# Side-chain choices in a minibinder against a DUF2513 protein

The target was a bacterial DUF2513 domain-containing protein.

Target sequence: MKRNWDTIREVLTRLEDLPSTDTAIQLSDFPSDRAYEYSYHVELLIEAGLVEGNMSRTLGRGPTDFFGRRLTWLGHEFLDSIRSDSVWSKTKRTFASKGIDMTFDLVKSVASEISVTLLRGAAGG

Its binding site was mostly helical, mixing hydrophobic side chains with charged and polar ones. The binder, 66 residues long, approached it with two helices and a loop.

Starting binder sequence: QSPRERGLAFIIAAIALIRRIRASRAKGPTKEALELEQQVAELFIDDVDNPMEKLKKLQRKFKALQ

All structures and binding effects described here came from computation rather than measurement. Each candidate was made from, and compared with, the working design, meaning the best one so far. Mutations always refer to the binder.

## 1. R22->S

In binder helix 1, R22 formed a salt bridge with target E113 and rested against target V116 and the like-charged R120. The predicted outcome, relative to the starting design, was a large loss of binding. No reliable pose emerged, but serine was presumably too short to replace these contacts. The mutation was discarded.

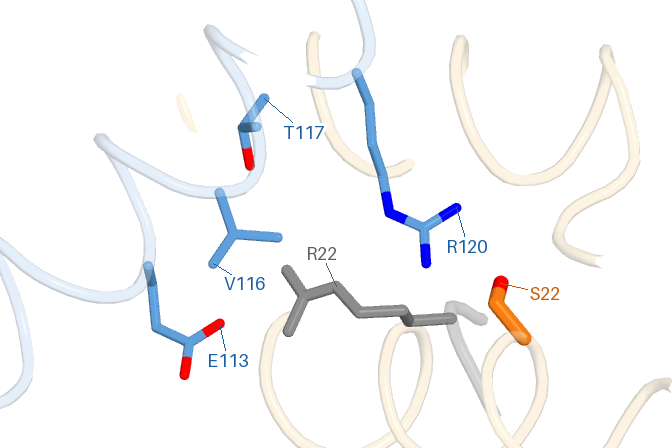
R22->S, overlaid on the earlier pose, with the old side chain gray, the new one orange and target E113, V116, T117 and R120 blue. Dashes in these pictures mark polar contacts in a single prediction; some don't hold up in repeat predictions, and the text doesn't count them.

## 2. R22->S and F44->M

This candidate paired the same mutation with one in helix 2, where F44 touched target T94 and made backbone hydrogen bonds to target S97 and K98. When both were introduced, predicted binding weakened, and neither was kept. The drop was smaller than for R22->S alone, suggesting that methionine compensated somewhat, although the pose was too uncertain to show how.

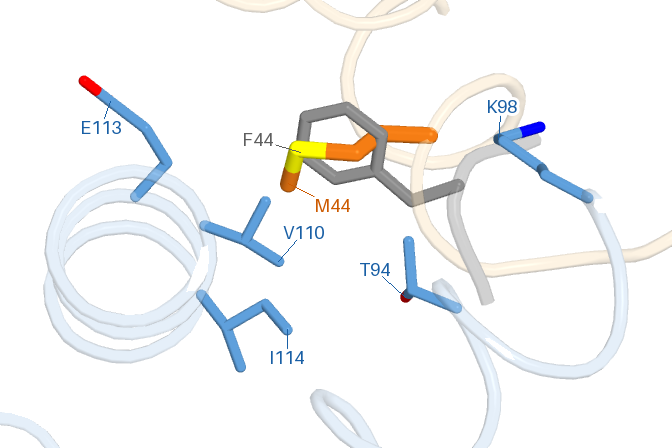
F44->M beside target T94, K98, V110, E113 and I114.

## 3. I18->L

I18, in helix 1, only grazed target E113 and T117. The computed outcome was a large gain in binding, and this candidate became the working design. Leucine made equally light contact, but binder R22 gained hydrogen bonds to target T117 and the E113 backbone, while binder R25 settled against target R120. Moving the side-chain branch probably helped these neighbours seat better.

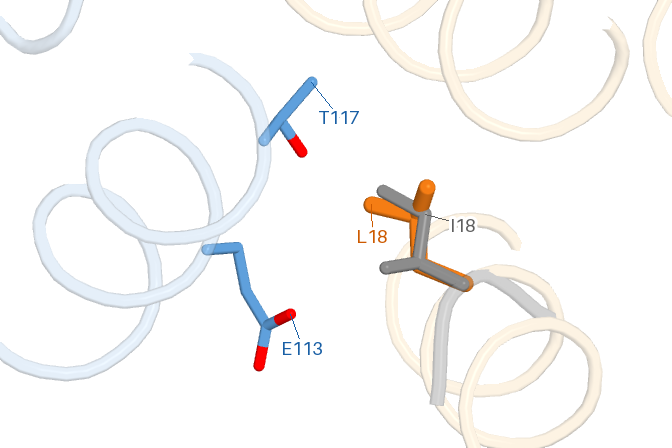
I18->L facing target E113 and T117.

## 4. R22->S

Binder R22 now had those hydrogen bonds in addition to its salt bridge and packing. The serine variant was expected to bind less tightly than the working design and was set aside. S22 merely brushed target R120, supporting the inference that this position needed arginine's reach and charge.

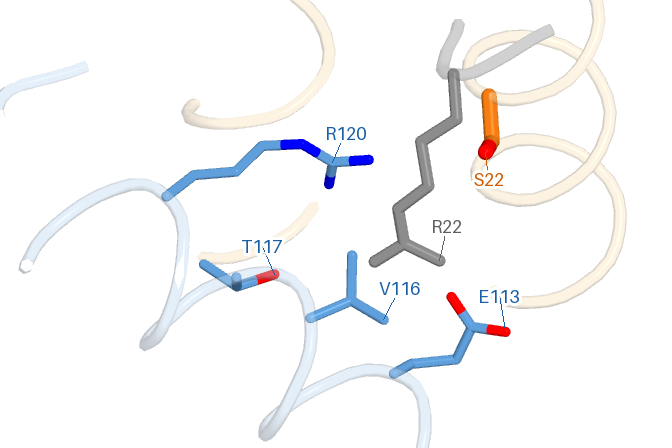
R22->S near target E113, V116, T117 and R120.

## 5. I11->V and D47->A

I11, in helix 1, lay against target K98 and I100, and binder loop residue D47 touched target S97. Against the working design, the modelled result was a gain in binding, so both mutations were carried forward. Valine kept both partners, alanine only skimmed target S97 and K98, and binder R25 lost contact with target R120. Separating those positive charges may have helped, but neither mutation could be credited alone.

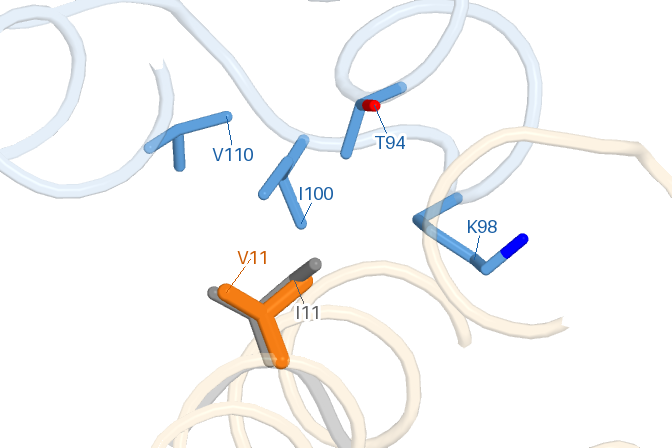
I11->V among target T94, K98, I100 and V110.

## 6. G7->F and F44->W

G7, in helix 1, scarcely reached target K98 and I100. Binder F44 packed against target T94, V110 and I114, with its backbone bonded to target K98. With both mutations in place, predicted binding fell sharply, and the candidate was dropped. No dependable pose was found. Either enlarged side chain might have crowded the interface.

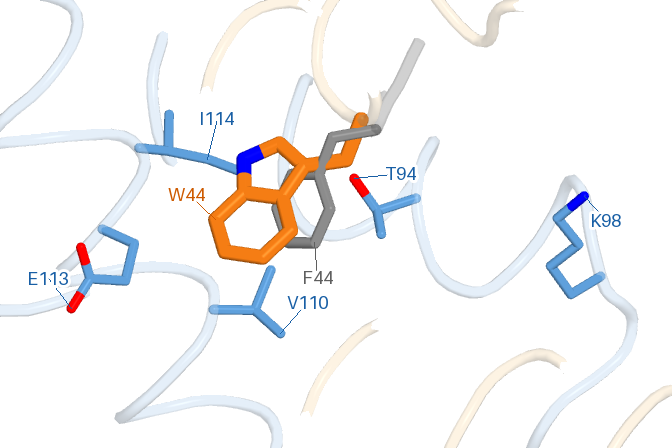
F44->W beside target T94, K98, V110, E113 and I114.

## 7. E37->Q and I45->V

In helix 2, E37 packed against target R120 and formed a salt bridge with it. Binder I45 touched target K90, R93 and I114, and its backbone bonded to target S97. The outcome was no real change in computed binding, so the working design stood.

Q37 lay against target T117 instead, and V45 lost only target I114. Binder I15 gained contact with target S109, while binder R19 and R22 gave up some interactions. The salt bridge at position 37 therefore seemed dispensable in this combination.

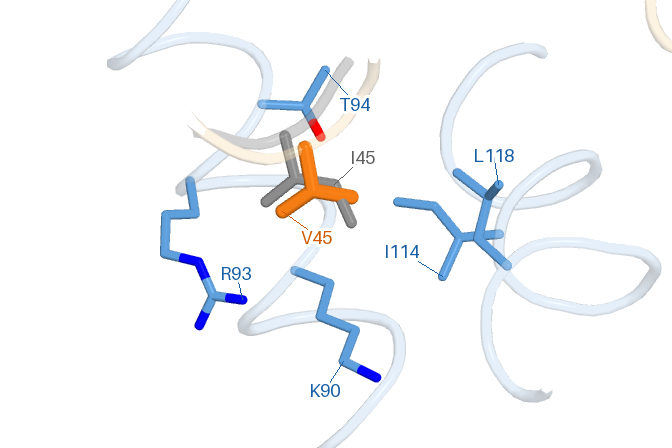
I45->V near target K90, R93, T94, I114 and L118.

## 8. A47->P

A47, in the binder loop, lightly touched target S97 and K98. Taken alone, the proline variant was predicted to bind about as tightly as the working design, and it was not adopted. Proline rested on target S97, and the loop apparently tolerated its restricted backbone without benefiting.

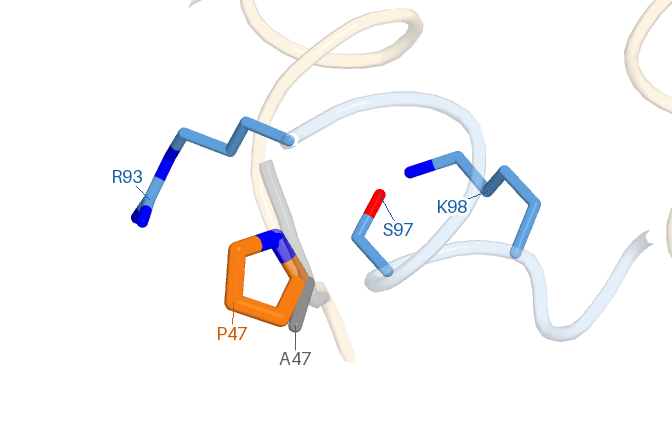
A47->P alongside target R93, S97 and K98.

## 9. R22->H and L43->F

Binder R22 engaged target E113, V116, T117 and R120, while the backbone of L43, in helix 2, bonded to target K98. Compared with the working design, the pair brought a large predicted loss of binding and was rejected.

Histidine made only a hydrogen bond to target R120, and phenylalanine hardly touched target K98. Binder I15, R19 and L34 also lost packing, though R4 gained some. The missing salt bridge was a plausible cause, but the effects of the two mutations could not be separated.

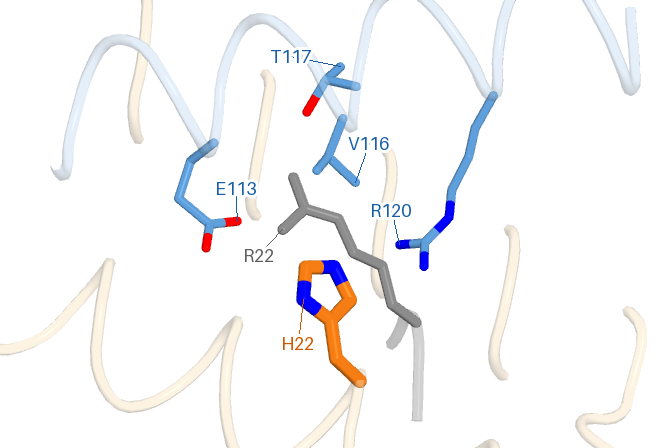
R22->H facing target E113, V116, T117 and R120.

## 10. R25->L and F44->M

R25, in helix 1, had no steady target contact at this stage. Binder F44 still touched target T94, V110 and I114 and bonded to target K98. Introducing both mutations improved modelled binding, making this the working design.

Leucine packed against target R120, plausibly using its hydrocarbon stem without charge repulsion. Methionine retained target I114 and the backbone bond to target K98, while binder I15 gained target S109 and V110. A more flexible residue at position 44 may have eased the fit, though the gain belonged to the pair.

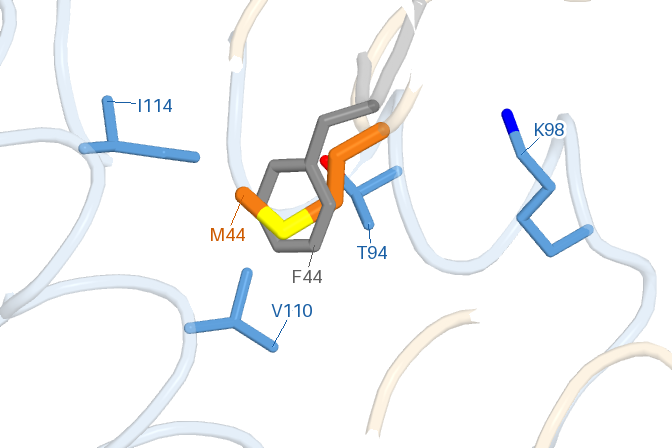
F44->M among target T94, K98, V110 and I114.

## 11. V11->Y and D46->Q

Binder V11 sat against target K98 and I100, and the backbone of binder loop residue D46 bonded to that same lysine. The predicted outcome was a steep loss of binding, and neither mutation was retained.

Glutamine preserved the backbone bond. Tyrosine left target K98, packed against target I100 and V110, and hydrogen-bonded to target S109 and the V110 backbone. Meanwhile, binder I15 lost target S109 and V110, and binder M44 lost target I114. The bulky ring may have made its new bonds at the expense of more useful packing.

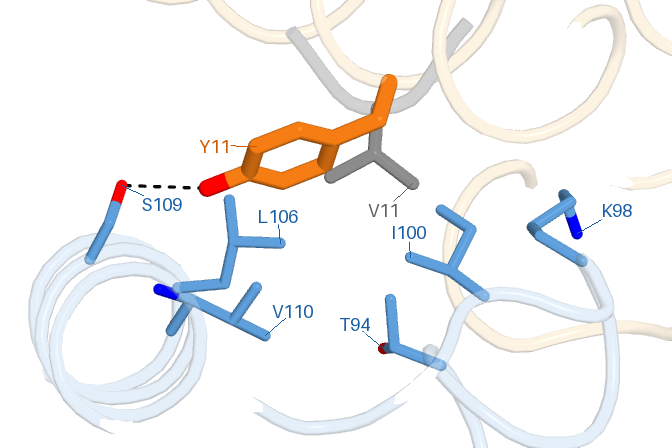
V11->Y near target K98, I100, L106, S109 and V110.

## 12. R4->F

R4, early in helix 1, formed a salt bridge with D101 in the target's loop. The phenylalanine variant was expected to bind about as well as the working design, which stayed in place. The ring lay against target I100, so hydrophobic contact may have offset the lost charge pair.

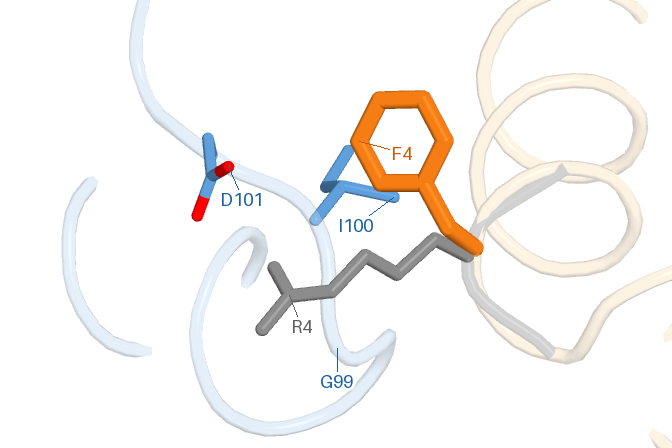
R4->F beside target G99, I100 and D101.

## 13. I15->L

I15, in helix 1, contacted target S109, V110 and E113. Against the working design, the computed binding result was a wash, and isoleucine stayed. Leucine reached the same residues, suggesting that either branching pattern suited this surface.

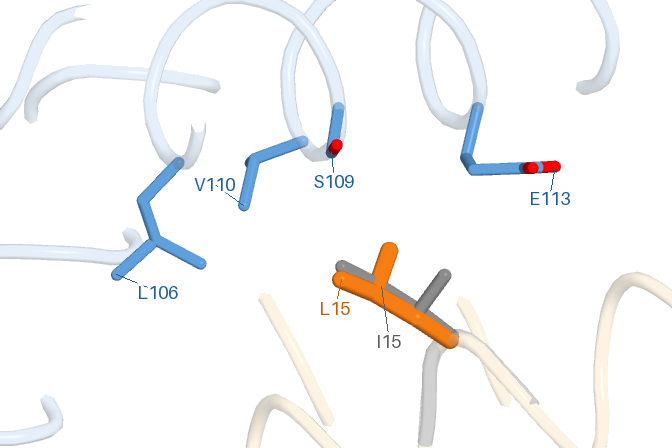
I15->L facing target L106, S109, V110 and E113.

## 14. M44->D and D46->E

Both binder residues bonded to target K98 through their backbones, and M44 also touched target I114. When the mutations were introduced, predicted binding was greatly weakened, and they were discarded. No trustworthy pose was available to explain this. Placing a charged aspartate beside hydrophobic target I114 was probably costly, although the glutamate could also have contributed.

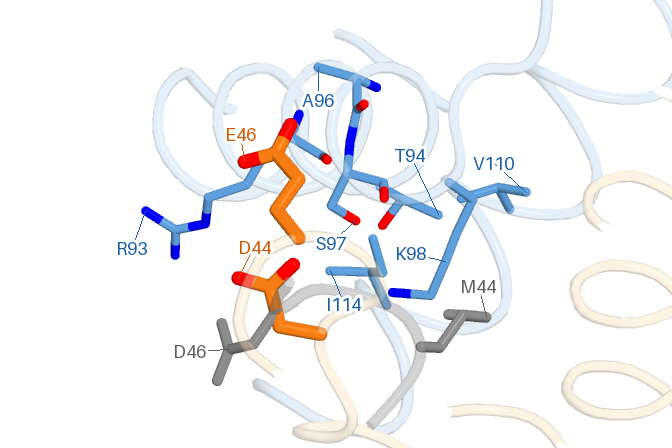
M44->D and D46->E, overlaid on the earlier pose, near target R93, T94, S97, K98 and I114.

## 15. E37->L and I45->N

Binder E37 was paired with target R120, while binder I45 packed against target K90, R93 and I114. The modelled outcome was a large loss of binding, leaving the working design unchanged.

Leucine touched target T117 and R120 without a salt bridge. Asparagine kept target R93 and the backbone bond to target S97, but lost target K90 and I114. Binder M44 also shifted from target I114 toward T94, and binder Q38 lost its hydrogen bond. Since candidate 7 had tolerated losing the salt bridge, polarity at position 45 seemed the likelier cause, though it was not tested alone.

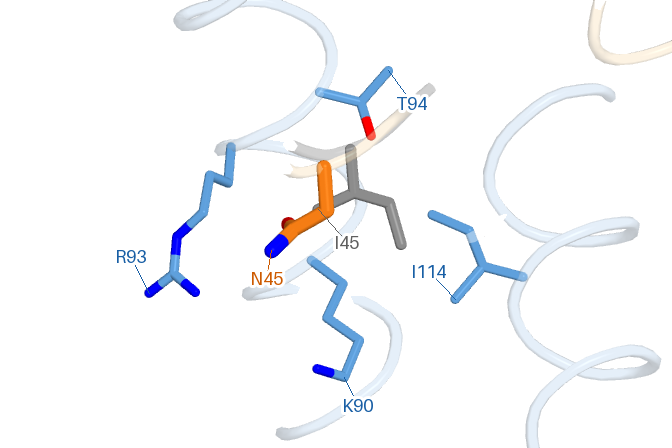
I45->N among target K90, R93, T94 and I114.

## 16. Q38->L

Q38, in helix 2, hydrogen-bonded to the backbone of target T117. On its own, the mutation was predicted to leave binding about the same, and it was not kept. Leucine barely reached that threonine, implying that the original bond added little, perhaps because water competed for it.

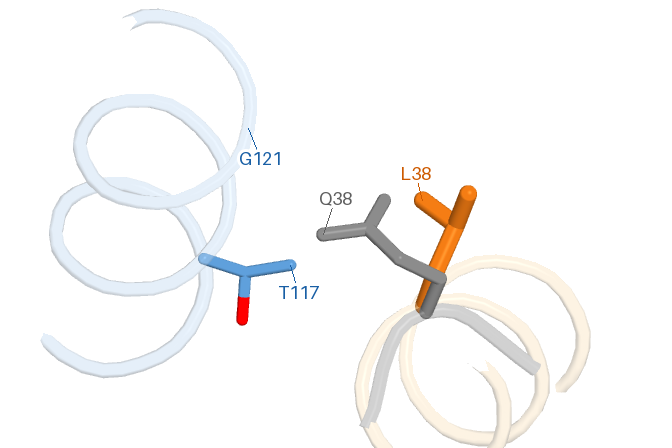
Q38->L beside target T117 and G121.

## The resulting design and what the target favored

Candidate 10 was the best overall, carrying I11->V, I18->L, R25->L, F44->M and D47->A. It was predicted to bind far better than the start, with a confidently modelled interface.

Final binder sequence: QSPRERGLAFVIAAIALLRRIRASLAKGPTKEALELEQQVAELMIDAVDNPMEKLKKLQRKFKALQ

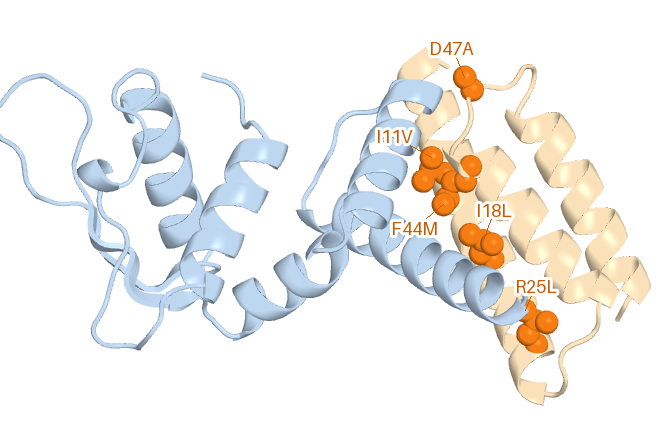
The final complex, with the target pale blue, the binder pale orange and side chains that differ from the start as orange spheres.

In binder helix 1, the predictions favored arginine at 22 to engage target E113 and T117, with leucine at 18 nearby. They also favored compact valine at 11 and leucine at 25, each as part of a paired change, and accepted either isoleucine or leucine at 15.

In helix 2 and the loop, they favored hydrophobic residues at 44 and 45 near target I114, with the surrounding backbone bonded to target S97 and K98. Binder positions 4, 38 and 47 were more permissive. The changes to avoid, by these predictions, were shortening R22 and making combinations that put large rings at 7, 11 or 44, a negative charge at 44, or a polar side chain at 45.